Designing a nanobody against a Roadblock/LAMTOR2 domain protein

The target is a Roadblock/LAMTOR2 domain-containing protein from the Agaricomycetes, a class of fungi.

Target sequence: MPAELEQTLSMLSAHRSVLGYILLSRGEQVSIIRHSGVVFEGDQGKKYAAVIRRIVESVQTGLEEDSIRFMRIRTKRHELMISPDQRYLLAVLHDPAI

The site spans a helix, a beta sheet and nearby loops, and the binder is a nanobody.

Starting design: QVQLQESGGGLVQPGGSLRLSCAASGFTSGPYLDSWVRQAPGEGREWVSSIWWDSGSGYYADSVKGRFTIARDNVKNTLYLLMDSLKSDDTAVYYCARVTLLEISVSWGQGTQVTVSS

Co-folded model of the target and the binder:
Amino acid sequence: MPAELEQTLSMLSAHRSVLGYILLSRGEQVSIIRHSGVVFEGDQGKKYAAVIRRIVESVQTGLEEDSIRFMRIRTKRHELMISPDQRYLLAVLHDPAI
Amino acid sequence: QVQLQESGGGLVQPGGSLRLSCAASGFTSGPYLDSWVRQAPGEGREWVSSIWWDSGSGYYADSVKGRFTIARDNVKNTLYLLMDSLKSDDTAVYYCARVTLLEISVSWGQGTQVTVSS
């Protein structure tokens, strides 16, 4: 694991507003590379991984030659930020209220 | 890759105030999280404050809440830390950092020294 990636994830998970993150592999099979926060543990984390991948794929299909850089999904209590990188798919769940 | 440069540190008496600046140059695409982190002599790095790129308000460590204010000037592409009611245990090198979500990376400034001494 690159030291810079470790540092980046550590800074995100240390932020008081962040409930957790989930880092997924890019590819046909969803693979959870790393996660933080109870919200992303166990079976719930697997469900999040599958849902996040499907959301990104569905929207990307509709964009054709354009590509998703960033998605923000605001729920009643939280905000899920999704950043599809070439290497990974990063999702951060945080509290947008301050 | 963004380049960050801090300034505004110095020597100040307890109860005094300082404003730190972190000028960002270069391109940052998409969402990012800007932070101030400090390191006292012989200590590890301690998170001080952070602000998301699209927020008007930030988050603070309990040790500085009510005394420090993080702010951002988007026209100047500059992050600020306004420090009031300074105490001797605020003495540290202060760094700014930017976490860029799209690249999953962090950039650091070189640091600026703040010394609070009577």

The target's helix presents L5, Q7, T8, M11 and L12, and its strands supply R72, M81, S83, Y88, L90 and V92. Loops add H15, R16, S17, R69 and F70. Numbering runs sequentially along each chain, with no antibody scheme.

Structures and outcomes alike are computed rather than measured, with binding changes reflecting how a structure prediction model scores each interface. Every mutation is in the nanobody, and each design is made from, and compared with, the best design so far.

Design 1. L101G and I104F change the nanobody's third binding loop, CDR3. L101 rests on target L12 and M81 and makes a backbone hydrogen bond to S83, while I104 lies against target L5, Y88 and L90. Predicted affinity is lower, and both mutations are dropped. The model cannot place this variant reliably, so it is only a guess that glycine leaves a hole or phenylalanine crowds its neighbors.

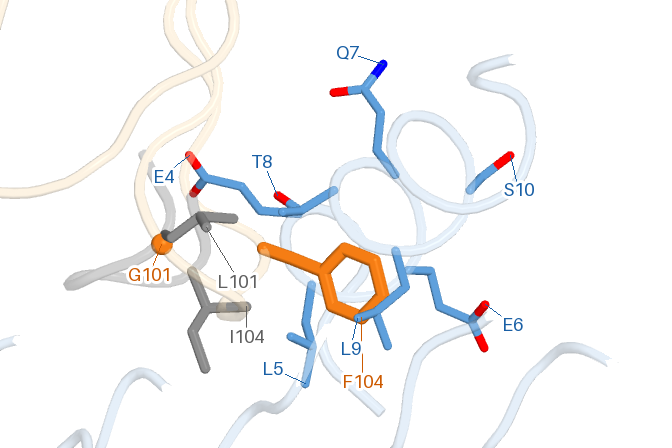
L101G and I104F are laid onto the earlier pose beside target residues E4 to S10, with old side chains gray, new ones orange and the target's blue. Dashes in these pictures mark polar contacts in a single prediction; the text goes by what most predictions agree on, which may be fewer bonds.

Design 2. L101F enlarges the leucine on target L12 and M81, and L102Q replaces one leaning on target R69. The pair is predicted to be harmless but brings no gain, so the starting design stays. F101 additionally reaches target F70 and V92, and Q102 hydrogen-bonds to the backbone of target R69. Nanobody I104 loses target Y88, which may offset these additions.

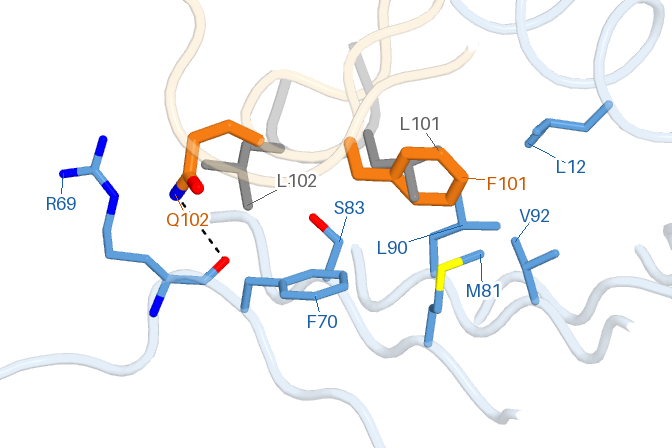
L101F and L102Q are shown with target L12, R69, F70, M81 and V92.

Design 3. L102G removes the side chain that leans on target R69. This is predicted to improve binding, and it is carried forward. G102 only grazes target S83, P84 and D85, and nanobody Y59 and L101 each lose a hydrogen bond, so the contacts do not explain the gain. Perhaps the loop settles more easily without a bulky group against target R69.

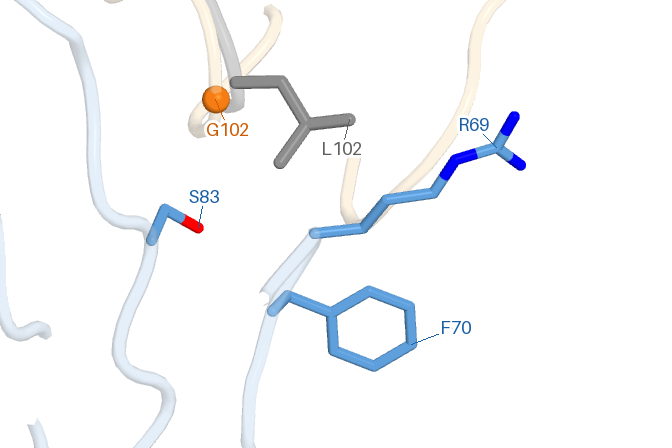
L102G is shown near target R69, F70 and S83.

Design 4. L33H changes a CDR1 leucine touching target H15, and I104L reshapes the side chain among target L5, T8, Y88 and L90. The result is inferior by the score and is set aside. No dependable structure emerges, leaving it unclear whether the polar ring or the shifted branch is responsible.

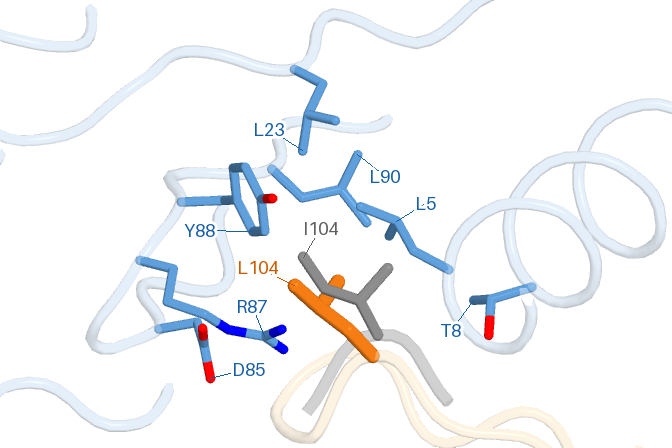
I104L is shown among target L5, T8, L23, Y88 and L90.

Design 5. P31A replaces a proline on target F70 and M81, while L101D puts an acid where leucine meets target L12, M81, L90 and V92. Together they are predicted to destabilize the complex severely, and neither is kept. The binding geometry is uncertain, but burying a charge among hydrophobic side chains is a likely cost. Losing the proline may also matter.

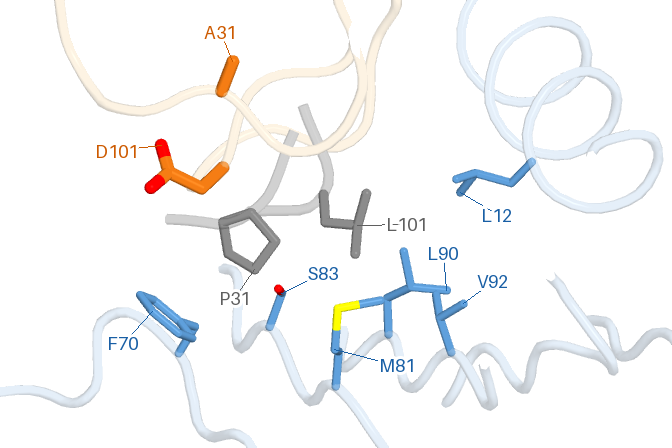
P31A and L101D are laid onto the earlier pose near target L12, F70, M81, L90 and V92.

Design 6. L33T and I104V shrink two side chains, the first on target H15 and the second among target L5, T8, Y88 and L90. Predicted affinity is much higher, and both join L102G in the best design so far. T33 hydrogen-bonds to target H15, and V104 keeps isoleucine's partners. Although some contacts elsewhere disappear, the nanobody framework gains others: V37 meets target M11, and W47 meets target A14 and H15. Smaller residues may let the proteins sit closer, though the credit cannot be divided between them.

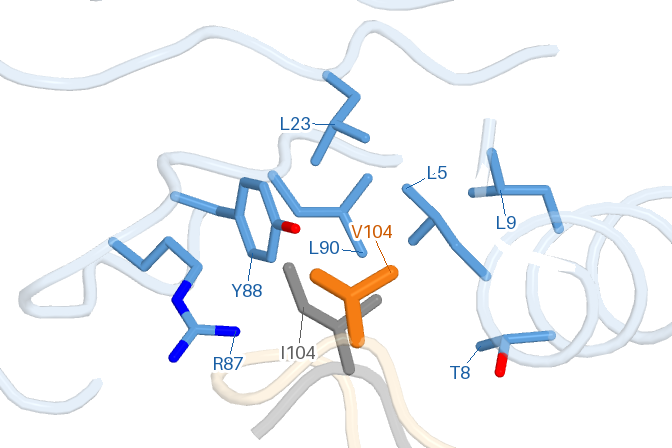
I104V is shown with target L5, T8, L9, Y88 and L90.

Design 7. W52S removes a CDR2 tryptophan that covers target V18, M81 and H94 and hydrogen-bonds to H15 and S17. E103D shortens a residue that merely brushes target D85 and Y88. The pair is predicted to be very harmful and is discarded. There is no trustworthy pose, but the tryptophan is the likelier cause, since serine cannot fill the space of its rings.

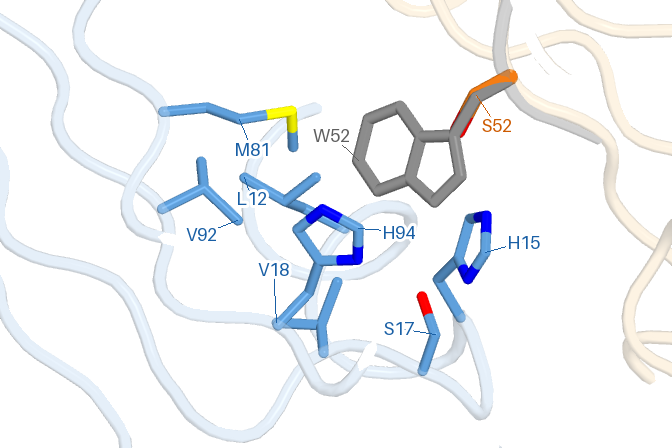
W52S is laid onto the earlier pose beside target H15, S17, V18, M81 and H94.

Design 8. G102P replaces the glycine, whose backbone now hydrogen-bonds to target S83, and S105A alters a serine that skims target T8. Predicted affinity is about the same, and neither is adopted. P102 rests on target S83 and D85, A105 stays peripheral, and nanobody E103 approaches the like charge of target D85. Tolerance of rigid proline suggests that position 102 does not need glycine's flexibility.

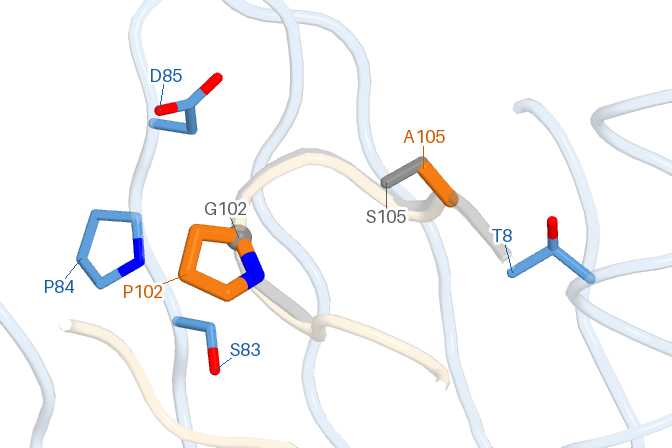
G102P and S105A are shown with target T8, S83, P84 and D85.

Design 9. W53Y changes the ring lying on target F70 and M81, and L101T shortens the leucine on target L12, L90 and V92. This design is far inferior by the score and goes no further. Y53 hydrogen-bonds to target R72 and T101 to target S83, but of their former packing partners only L90 remains. The new polar bonds seem a poor exchange for hydrophobic coverage.

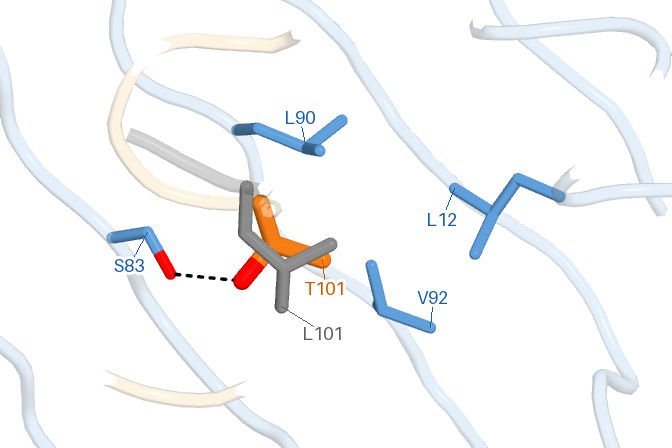
L101T is shown against target L12, S83, L90 and V92.

Design 10. S105A again trims the serine near target T8, this time with V106L, at a valine touching target Q7 and T8. Predicted binding hardly moves, so the best design so far stands. L106 keeps those contacts and extends to target M11, while A105 has little to touch. The helix surface apparently has room for leucine.

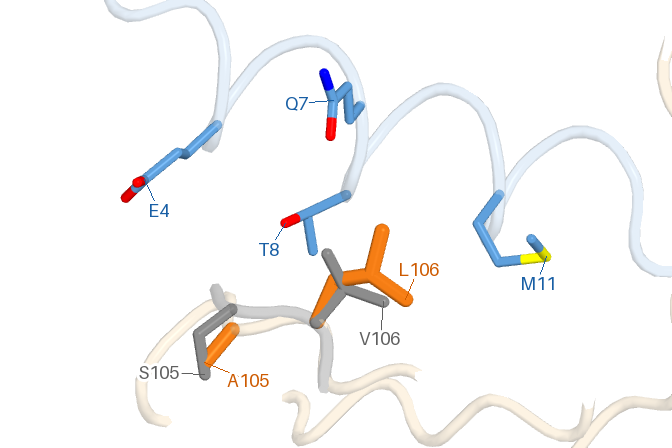
S105A and V106L are shown along target E4, Q7, T8 and M11.

Design 11. G102I adds a branched side chain where glycine's backbone bonds to target S83. It is predicted to impair binding, and glycine stays. I102 keeps the bond and touches target R69, while nanobody V104 loses target T8. As with the original leucine, bulk directed toward target R69 may disturb how the loop sits.

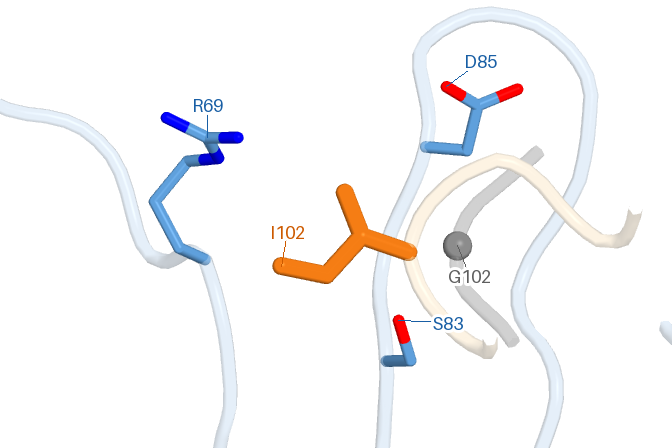
G102I is shown beside target R69, S83 and D85.

Design 12. L101W puts the largest side chain where leucine contacts target L12, L90 and V92. Predicted affinity is far lower, so leucine remains. The model finds no convincing arrangement for the complex. Phenylalanine is tolerated in design 2, which suggests that this patch accepts a single ring but that tryptophan exceeds the available space.

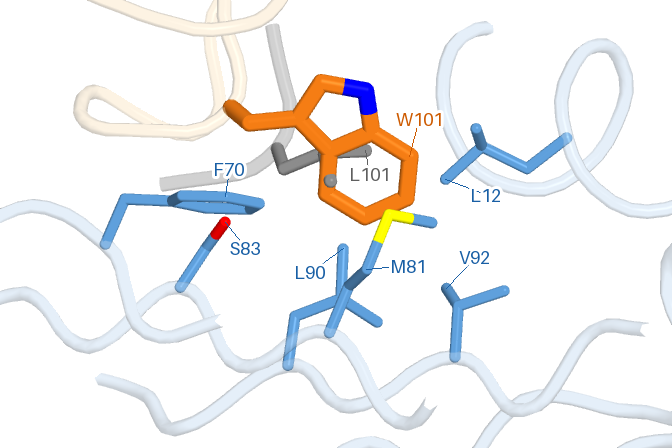
L101W is shown with target L12, F70, M81, L90 and V92.

Design 13. V104L lengthens the valine among target L5, T8, Y88 and L90, and S105E adds a charge where serine grazes target T8. The combination is predicted to destabilize the complex and is dropped. L104 reaches target L23, but nanobody L101 loses target V92, and E105 lies near target E4. Crowding, repulsion between the acids, or both could account for the decline.

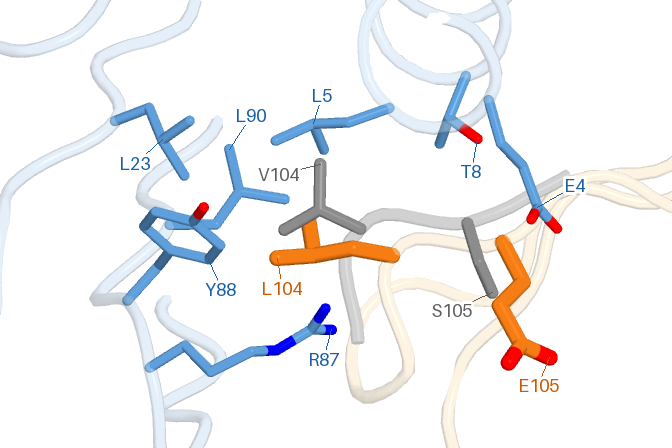
V104L and S105E are shown with target E4, L5, T8, L23 and Y88.

Design 14. W53F shrinks the aromatic group on target F70 and M81, and S105V replaces the serine near target T8. These mutations are predicted to be harmful and are not retained. F53 holds target F70 but loses M81, V105 makes almost no contact, and nanobody E103 nears target D85. Reduced coverage at position 53 is a plausible cause, echoing design 9.

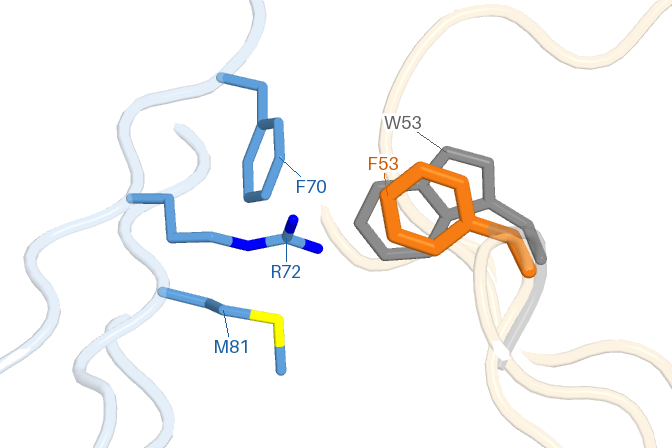
W53F is shown next to target F70, R72 and M81.

Design 15. S50N enlarges a serine touching target H15, and L101I moves the branch of the side chain on target L12, L90 and V92. Binding is predicted to be greatly impaired, and both are rejected. I101 trades target L12 for S83. N50 still touches target H15 and nanobody S35 gains a hydrogen bond to it, but T33 and W52 lose their bonds to target H15 and S17, respectively. Either disturbance could be costly.

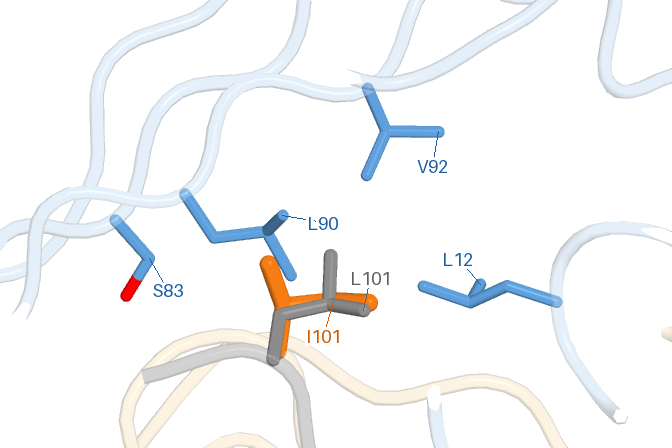
L101I is shown with target L12, S83, L90 and V92.

Design 16. D54K reverses the charge of an aspartate salt-bridged to target R72, and Y59H replaces a tyrosine lying across target H15, R16, S17 and I98. Predicted affinity falls sharply, and neither is kept. K54 has no stable partner, whereas H59 retains most of tyrosine's contacts. Nanobody L101 also slips off target L90 and V92. The broken salt bridge is the leading suspect, though it is not tested alone.

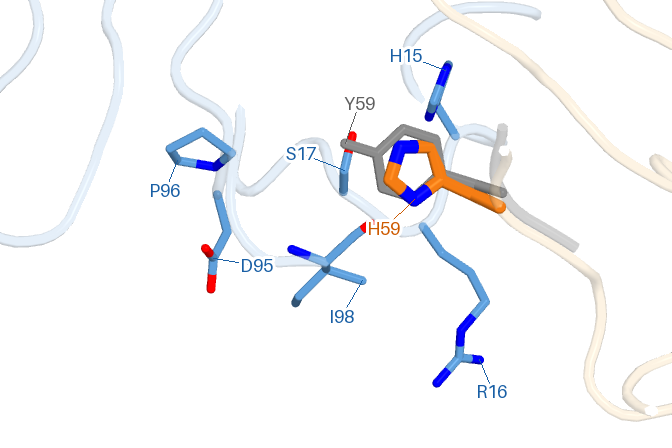
Y59H is shown beside target H15, R16, S17 and I98.

Design 17. Y59N puts a small amide in place of that tyrosine on the target's H15 loop, and V106L again extends the valine on target Q7 and T8. The pair is predicted to stabilize the complex, and both are carried forward. N59 hydrogen-bonds to target H15 and the backbone of R16, while nanobody T33 lets go of target H15. L106 adds target M11. Since V106L brings no gain alongside S105A in design 10, asparagine may be the main contributor, but the two could act together.

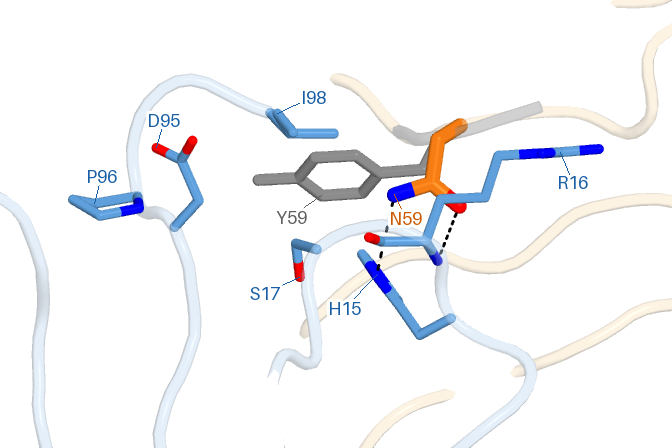
Y59N is shown with target H15, R16, S17 and I98.

Design 18. S50E introduces a longer, acidic side chain at the serine touching target H15. By the score it is neither superior nor inferior, and serine stays. E50 hydrogen-bonds to target S17 and the backbone of R16. Nanobody T33 and S35 gain bonds to target H15 as W52 loses its own, so the polar network seems rearranged without net benefit.

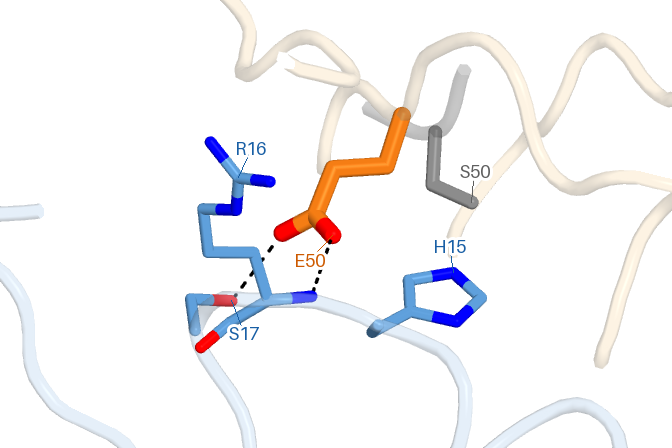
S50E is shown near target H15, R16 and S17.

The best design overall is design 17, which carries L33T, Y59N, L102G, I104V and V106L. Its predicted affinity is far higher than that of the starting design, and its interface is modelled with confidence.

Final design: QVQLQESGGGLVQPGGSLRLSCAASGFTSGPYTDSWVRQAPGEGREWVSSIWWDSGSGNYADSVKGRFTIARDNVKNTLYLLMDSLKSDDTAVYYCARVTLGEVSLSWGQGTQVTVSS

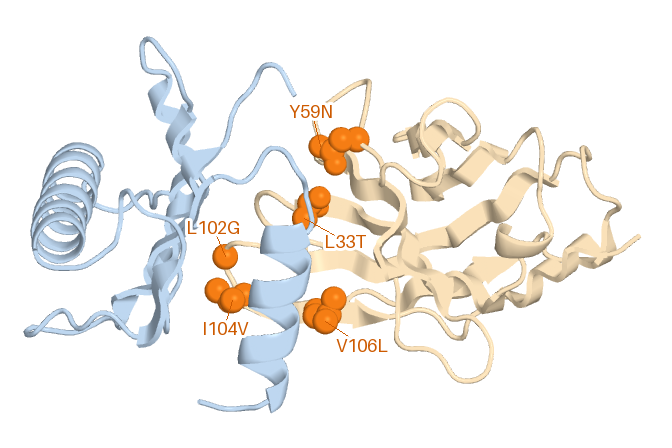
The final complex shows the target in pale blue and the nanobody in pale orange, with side chains that differ from the start as orange spheres.

For this target, the predictions favor hydrophobic side chains of closely matched size in CDR3. Leucine at 101 covers target L90 and V92, and valine at 104 fits among target L5, L9, Y88 and L90. Tryptophan at 101 is strongly disfavored. Designs with small, polar or beta-branched residues there, or with leucine or phenylalanine at 104, also fare worse, though always alongside a second mutation. Position 102 favors glycine and tolerates proline, while leucine and isoleucine are best avoided. Valine or leucine at 106 suits the target helix, where nanobody V37, V99 and W108 gather around target M11.

In CDR2, the predictions favor keeping tryptophans at 52 and 53, which together cover target H15, V18, F70 and M81, and an acid at 54 opposite target R72. Small polar residues at 33 and 59 suit the region around the target's H15 loop. These preferences also rest on paired mutations, as does the caution against placing an acid at 105 near target E4. Extra hydrogen bonds do not by themselves raise predicted affinity, and the favored designs gain theirs while keeping the main hydrophobic patches covered.